# Editing a minibinder against a FeoA-like protein

The target is the ferrous iron transporter FeoA-like domain-containing protein from Moritella.

Target sequence: MNSLIFNNSLALSSEDLLTTQAAAHNLSQAQVNQDYVIKGVDAGEPEIANFLFTLGCFKGETITLISILSESYVISIKDARYSIDCDLAQAVLI

Starting binder sequence: SISEKEFLENLSKMKKIFRKYMKGKKPFAMGLAVYDDEEESKKAFFEMIEAFKKYGGIDEIDEEDIEELLDYYLKIREFILSLPR

Here is the predicted structure of the unmutated complex.
């Protein structure tokens, strides 16, 4: 792997090391009952990003994946619970 | 509270109603906030409706559809609150 090519829709920079890419990249790749610190939001549409911000999905915030139920991701942020779609989970960088 | 199957059915029915208003114009994704307090949860539901209208470019949602959405949401809320932490 020489380098990663990032589209404008990705929040990652090219200087990220390849060794860090073995870990989960976004919430849809997370493990159930694990805490993650949000690194950012990479949504293709500003409406999706704005919605995630209303849930509290800010860089530095702790998010927990409680359960995956088919296409639904049940999460916790600051002890509030949310059910979000896979598209939303993919936009949350961890 | 409802079963996992009923949760998924209610979620699907909510998405179907929302899709009716999107008419394929924009990508659709749904997130539901729930709280222990039912009145707080209802407030969050109506805030979500207003956010959906704003970001979806929707003028109005039929009152009958809102009542159905709220019913599905409250059942979904009970299921989500029953999940172990």
């Amino acid at each position: 792997m020489n380098s990663l090519i990032f589209n404008n829709s990705l929040a990652l920079s090219s200087e990220d090391l390849l060794t860090t890419q073995a870990a989960a990249h976004n919430l849809s790749q997370a493990q159930v009952n694990q805490d993650y610190v949000i690194k950012g939001v990479d949504a293709g549409e500003p409406e999706i990003a704005n919605f995630l911000f209303t849930l509290g999905c800010f860089k530095g915030e702790t998010i927990t994946l409680i359960s995956i139920l088919s296409e639904s991701y049940v999460i916790s942020i600051k002890d509030a619970r949310y059910s979000i779609d896979c598209d939303l989970a993919q936009a949350v960088l961890i | 509270s409802i079963s996992e199957k009923e949760f998924l059915e209610n979620l699907s029915k909510m998405k179907k109603i929302f899709r009716k208003y999107m008419k394929g114009k924009k990508p659709f994704a749904m997130g539901l906030a729930v709280y222990d307090d039912e009145e707080e949860s209802k407030k969050a539901f109506f805030e979500m409706i207003e956010a959906f209208k704003k970001y979806g470019g929707i003028d109005e949602i039929d009152e009958e559809d809102i009542e159905e959405l709220l019913d599905y949401y409250l059942k979904i809320r009970e299921f989500i609150l029953s999940l172990p932490r």

All structures here, and the effect of every edit, are computed predictions rather than measurements.

## Step 1: Phe7Asp/Leu32Thr/Phe79Trp

Binder Phe7 rests against target Leu69 and Ser72, binder Phe79 meets the same leucine, and binder Leu32 pairs its backbone with target Ser83. The variant is predicted to bind more weakly, so the starting design remains the running best. It has no reliable placement on the target. A charge beside hydrophobic Leu69 may be unfavorable, but the three edits cannot be separated.

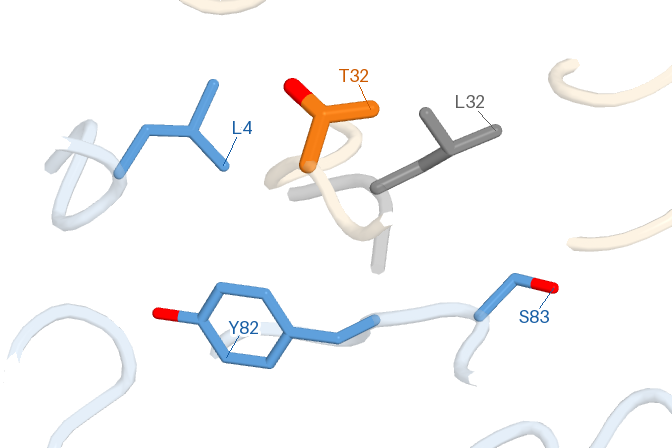
Leu32Thr, with the old side chain in gray, the new one in orange, and target Leu4, Tyr82 and Ser83 in blue. Throughout, dashed lines are the polar contacts of just the one model drawn; the text follows the consensus of the predictions, so the two can differ.

## Step 2: Leu8Ile/Val34Ile/Ile80Arg

Binder Leu8 touches target Leu69 and Ser70, while binder Val34 and Ile80 both make backbone hydrogen bonds to target Arg81. The modelled interaction gets much weaker, and the edits are dropped. The new contacts are uncertain, though repulsion between the added arginine and target Arg81 could contribute.

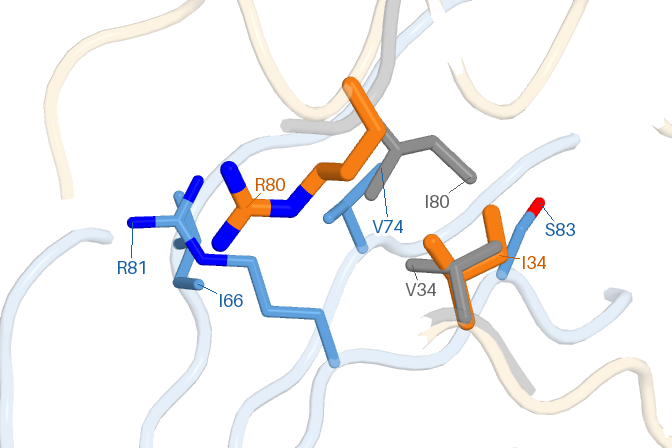
Ile80Arg and Val34Ile, overlaid on the earlier pose, with target Ile66, Val74, Arg81 and Ser83.

## Step 3: Glu4Trp/Phe7His/Lys15Arg

Binder Glu4 and Phe7 lie against target Leu69, and binder Lys15 forms a salt bridge with target Asp85. This set is predicted to diminish binding and is discarded. No dependable pose emerges. Since arginine keeps the positive charge, the two changes beside Leu69 seem the likelier cause.

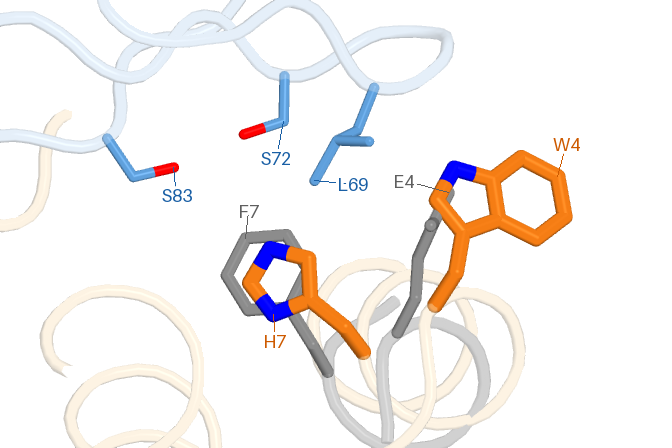
Phe7His and Glu4Trp, with target Leu69, Ser72 and Ser83.

## Step 4: Phe7Leu/Ala29Lys/Met30Val

Binder Phe7 contacts target Leu69, binder Ala29 sits in a loop against target Leu88, and the backbone of binder Met30 hydrogen-bonds to target Asp85. The variant is predicted to bind far more weakly and is set aside. Its position is unresolved. Lysine may suit the nonpolar surface at Leu88 poorly, although either other edit could share the blame.

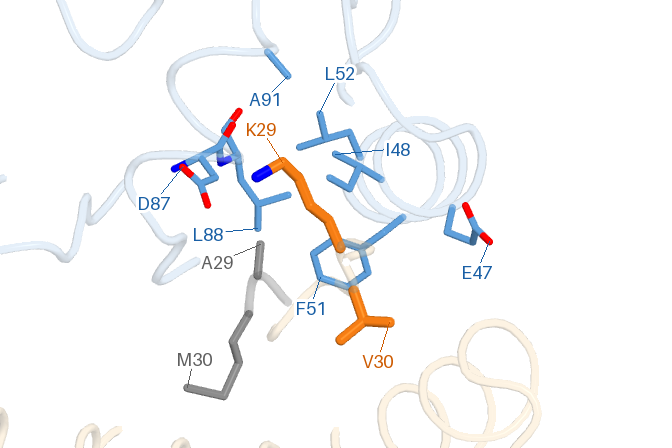
Ala29Lys and Met30Val, overlaid on the earlier pose, with target residues including Ile48, Phe51, Asp87 and Leu88.

## Step 5: Tyr35Trp

Tyr35, just past the binder's strand, leans on target Ala80. Predicted binding is about the same, and tyrosine stays. Tryptophan makes the same contact, which suggests that a small alanine offers little extra surface to a larger ring.

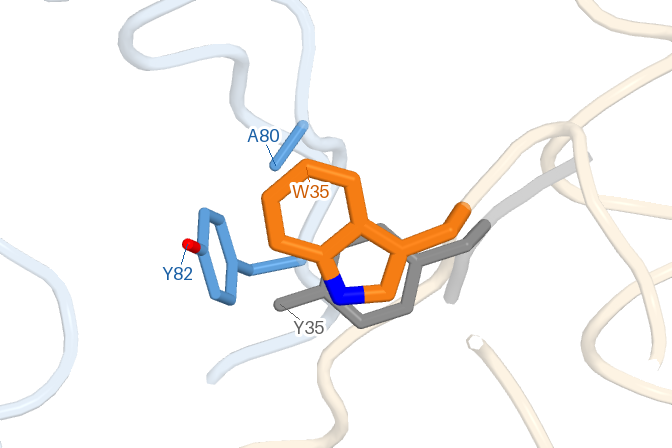
Tyr35Trp, with target Ala80 and Tyr82.

## Step 6: Val34Asp

Val34, in the binder's strand, shares a backbone hydrogen bond with target Arg81. The modelled interaction is about as strong as before, and the running best stands. The binder shifts, leaving its aspartate only grazing target Asp79 and Ala80, and its Leu32 unpaired from target Ser83. New links may compensate: binder Phe28 hydrogen-bonds to target Asp85, and binder Arg85 forms a salt bridge with target Asp35.

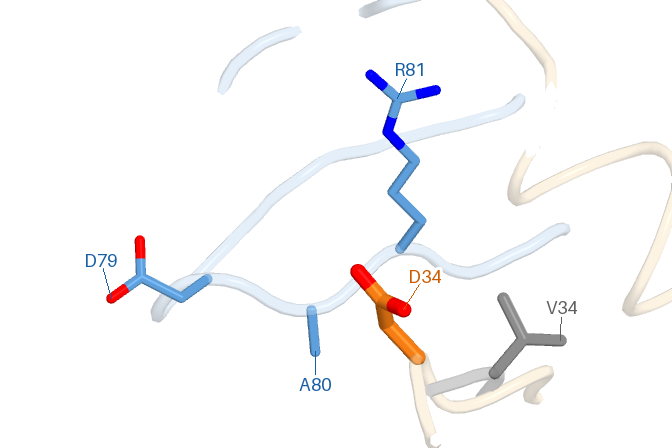
Val34Asp, with target Asp79, Ala80 and Arg81.

## Step 7: Gly31Gln

Gly31, also in the binder's strand, lightly brushes target Phe51, Ser83, Ile84 and Leu88. The edit is predicted to diminish binding, so glycine stays. The variant cannot be placed with confidence, but a polar amide is plausibly a poor match for this largely hydrophobic patch.

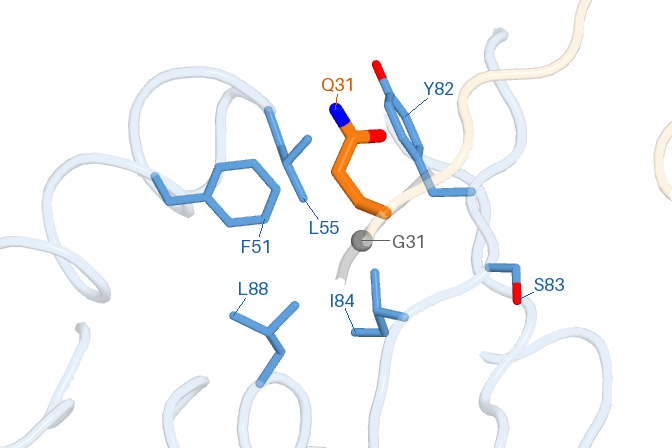
Gly31Gln, with target Phe51, Leu55, Tyr82, Ser83, Ile84 and Leu88.

## Step 8: Leu83Asp

Near the binder's C-terminus, Leu83 covers target Ile66 and Val74, and its backbone bonds to target Arg81. Predicted binding hardly changes, and the edit is not kept. In a shifted pose, aspartate only skims target Ser67 and Arg81. Binder Arg85 now lies against target Ile66, perhaps standing in for the leucine.

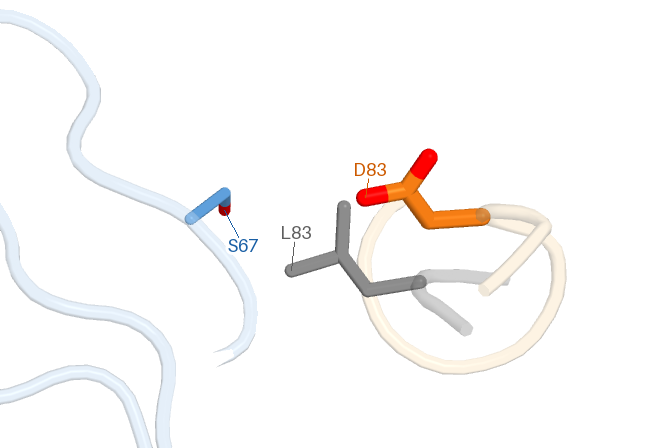
Leu83Asp, with the old binder overlaid on the new pose beside target Ser67.

## Step 9: Phe7Thr

Phe7 reaches from the binder's first helix to target Leu69 and Ser72. The variant is predicted to bind about as tightly, leaving the running best unchanged. Threonine scarcely reaches Leu69, so the ring's packing appears dispensable in this design.

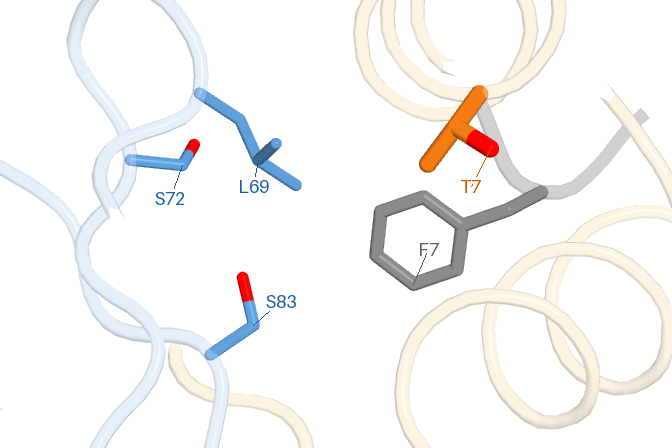
Phe7Thr, with target Leu69, Ser72 and Ser83.

## Step 10: Phe28Val/Val34Leu/Leu83His

Binder Phe28 has a glancing contact with target Asp87, binder Val34 pairs with target Arg81, and binder Leu83 sits on target Ile66 and Val74. The modelled interaction becomes far weaker, and none of the edits is kept. There is no trustworthy pose to inspect. Positions 34 and 83 each tolerate aspartate, which casts some suspicion on Phe28Val without isolating it.

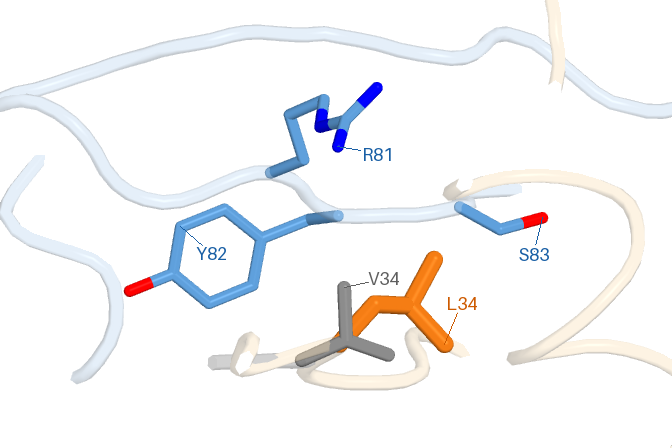
Val34Leu, with target Arg81, Tyr82 and Ser83.

## Step 11: Ala29Pro

Ala29, in the loop leading into the binder's strand, touches target Leu88. This edit is predicted to boost binding greatly, and the variant becomes the running best. The pose shifts, with proline nestling against target Ile48, Asp87 and Leu88, and neighboring binder Phe28 settling on target Glu47, Ile48 and Phe51. Proline adds nonpolar surface and restricts the backbone, so it probably holds the loop in a shape that fits these target helices.

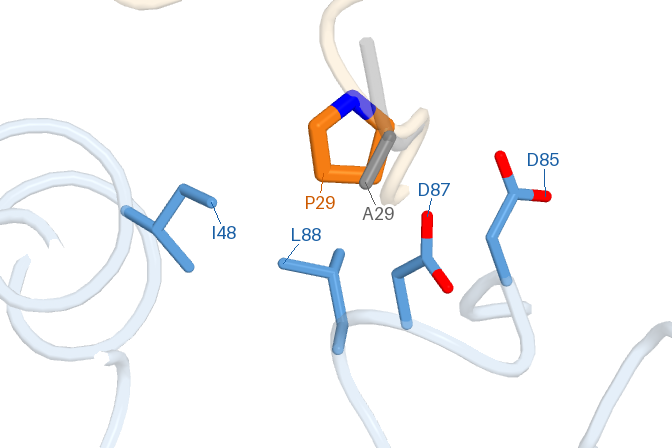
Ala29Pro, with target Ile48, Asp85, Asp87 and Leu88.

## Step 12: Phe7Tyr/Met30Leu/Ile80Val

Binder Phe7 meets target Leu69 and Ser72, while binder Met30 and Ile80 bond through their backbones to target Asp85 and Arg81, respectively. The variant is predicted to bind more tightly, and all three edits join Pro29 in the running best.

Binder Tyr7 keeps the ring's contacts and adds hydrogen bonds to target Ser72 and Ser83. Binder Leu30 and Val80 preserve the backbone bonds, and the valine touches target Val74 as well as Arg81. A hydroxyl reaching two serines is an appealing explanation, but the gain belongs to the whole set.

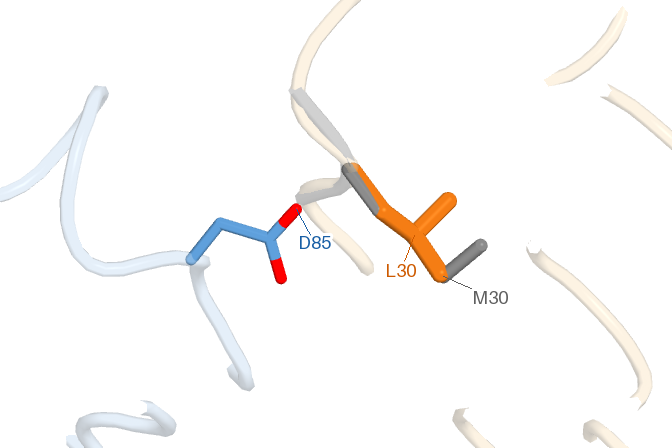
Met30Leu, with target Asp85.

## Step 13: Phe79Gln

Phe79, in the binder's third helix, presses on target Leu69. The modelled interaction gets much weaker, so phenylalanine stays. Glutamine finds no lasting contact, binder Leu8 also loses Leu69, and binder Phe28 leaves target Glu47 and Ile48. The ring likely supports a hydrophobic cluster around Leu69 that a polar side chain cannot maintain.

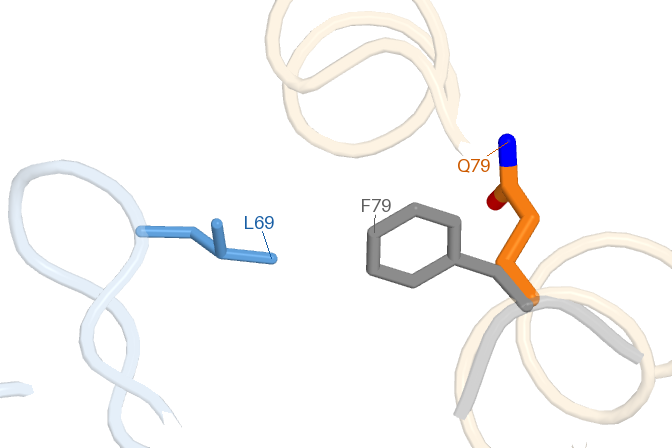
Phe79Gln, with target Leu69.

## Step 14: Lys15Arg/Gly31Phe/Tyr35Met

Binder Lys15 pairs with the charge of target Asp85, binder Gly31 lies at the fringe of the patch around target Phe51, and binder Tyr35 touches target Ala80. Predicted binding stays level, and the running best is retained.

Arginine keeps the salt bridge, and phenylalanine fits against target Phe51, Leu55 and Leu88. However, methionine loses Ala80, and binder Phe28 and Pro29 give up some contacts, so gains and losses may cancel. The fit of a large ring suggests that glutamine's difficulty in step 7 is polarity more than size.

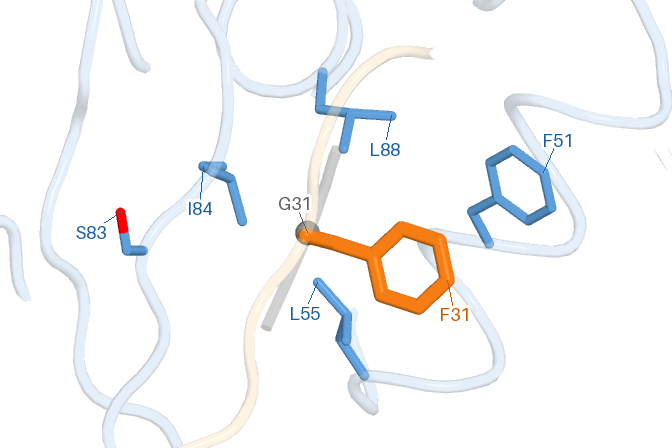
Gly31Phe, with target Phe51, Leu55, Ser83, Ile84 and Leu88.

## Step 15: Ala51Phe

Ala51, in the binder's second helix, contacts target Phe51. The modelled interaction is essentially as strong as before, and alanine stays. The new ring also reaches target Glu47, and binder Tyr55 gains contacts with target Glu45 and Ile48. Meanwhile, binder Lys15 loses its salt bridge and binder Phe28 loses target Glu47 and Ile48, so the added bulk seems only to trade contacts.

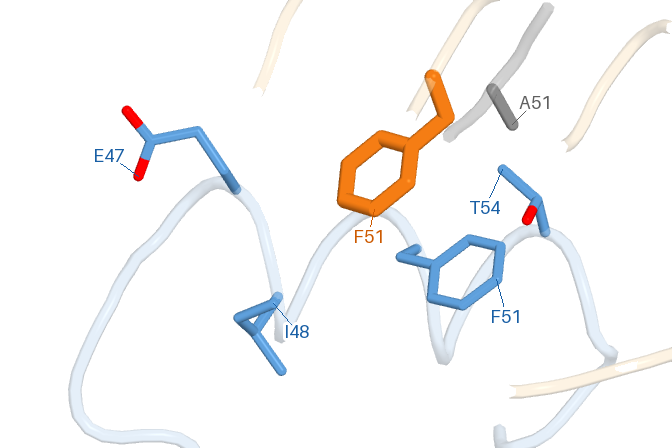
Ala51Phe, with target Glu47, Ile48, Phe51 and Thr54.

## Step 16: Tyr55Asp

Binder Tyr55 lies across target Glu47, Asn50 and Phe51. The variant is predicted to bind more weakly and is dropped. Aspartate holds no stable contact, and binder Phe28 also comes away from that target helix. A short acidic side chain probably cannot replace the ring's surface, and target Glu47 may repel it.

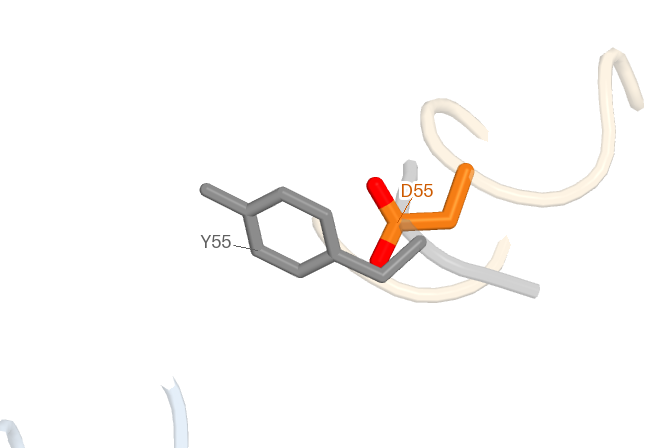
Tyr55Asp, with the old binder overlaid on the new pose and no target residue near enough to draw.

## Step 17: Leu30His

Leu30 ties the start of the binder's strand to target Asp85 through backbone hydrogen bonds. The edit is predicted to diminish binding sharply, and leucine stays. Histidine keeps those bonds and even adds one to Asp85, while binder Phe28 and Val34 lose some packing. The contacts do not explain so large a drop, since Phe28 has the same losses in steps 14 and 15. The position may prefer a flexible, nonpolar side chain.

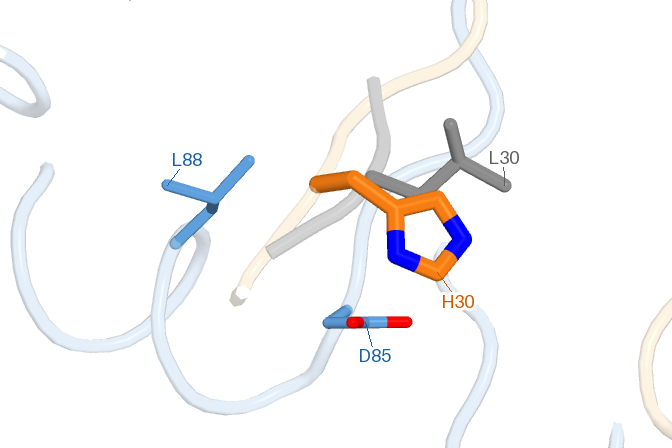
Leu30His, with target Asp85 and Leu88.

## Step 18: Ile76Val

Ile76, in the binder's third helix, has no persistent contact with the target. Predicted binding is little changed, and the edit is not carried forward. Valine just brushes target Ser83, and binder Val34 loses its packing against target Arg81. Trimming a side chain at the interface's edge apparently matters little here.

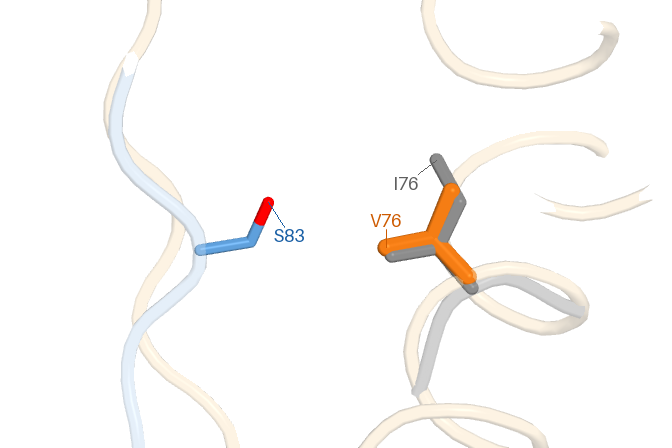
Ile76Val, with target Ser83.

## What this target wants from a binder

The best design overall comes from step 12 and carries Phe7Tyr/Ala29Pro/Met30Leu/Ile80Val. It is predicted to bind far more tightly than the start, with a confidently modelled interface.

Final binder sequence: SISEKEYLENLSKMKKIFRKYMKGKKPFPLGLAVYDDEEESKKAFFEMIEAFKKYGGIDEIDEEDIEELLDYYLKIREFVLSLPR

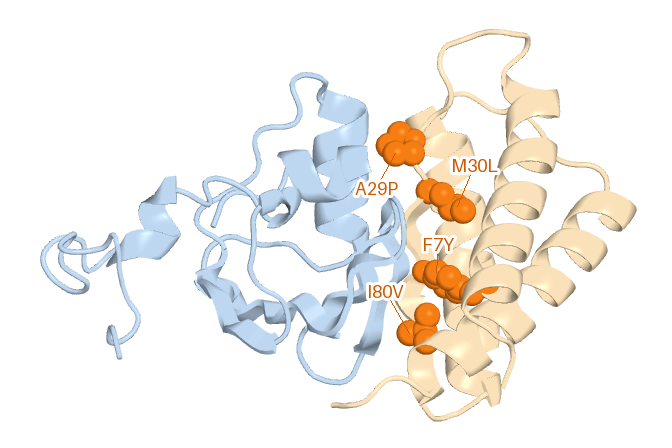
The whole final complex, with the target in pale blue, the binder in pale orange, and side chains that differ from the start as orange spheres.

The predictions favor a binder strand whose positions 30, 32 and 34 pair with the backbone of target Asp85, Ser83 and Arg81, flanked by hydrophobic packing. On one side, proline at binder position 29 gives the clearest single gain, while binder Phe28 and Tyr55 cover the target helix around Phe51. Position 30 does well with leucine or methionine.

On the other side, the predictions favor a hydrophobic ring at binder position 79 against target Leu69. Binder Tyr7, bonding to target Ser72 and Ser83, and binder Val80, against target Val74, are favored as a set with Leu30.

They disfavor the polar replacements tried singly at binder positions 30, 31, 55 and 79. Positive charges at binder positions 29 and 80 are also suspect, though tested only in combinations. Larger rings at binder positions 35 and 51 bring no predicted gain, so an added contact is best judged alongside what the rest of the interface gives up.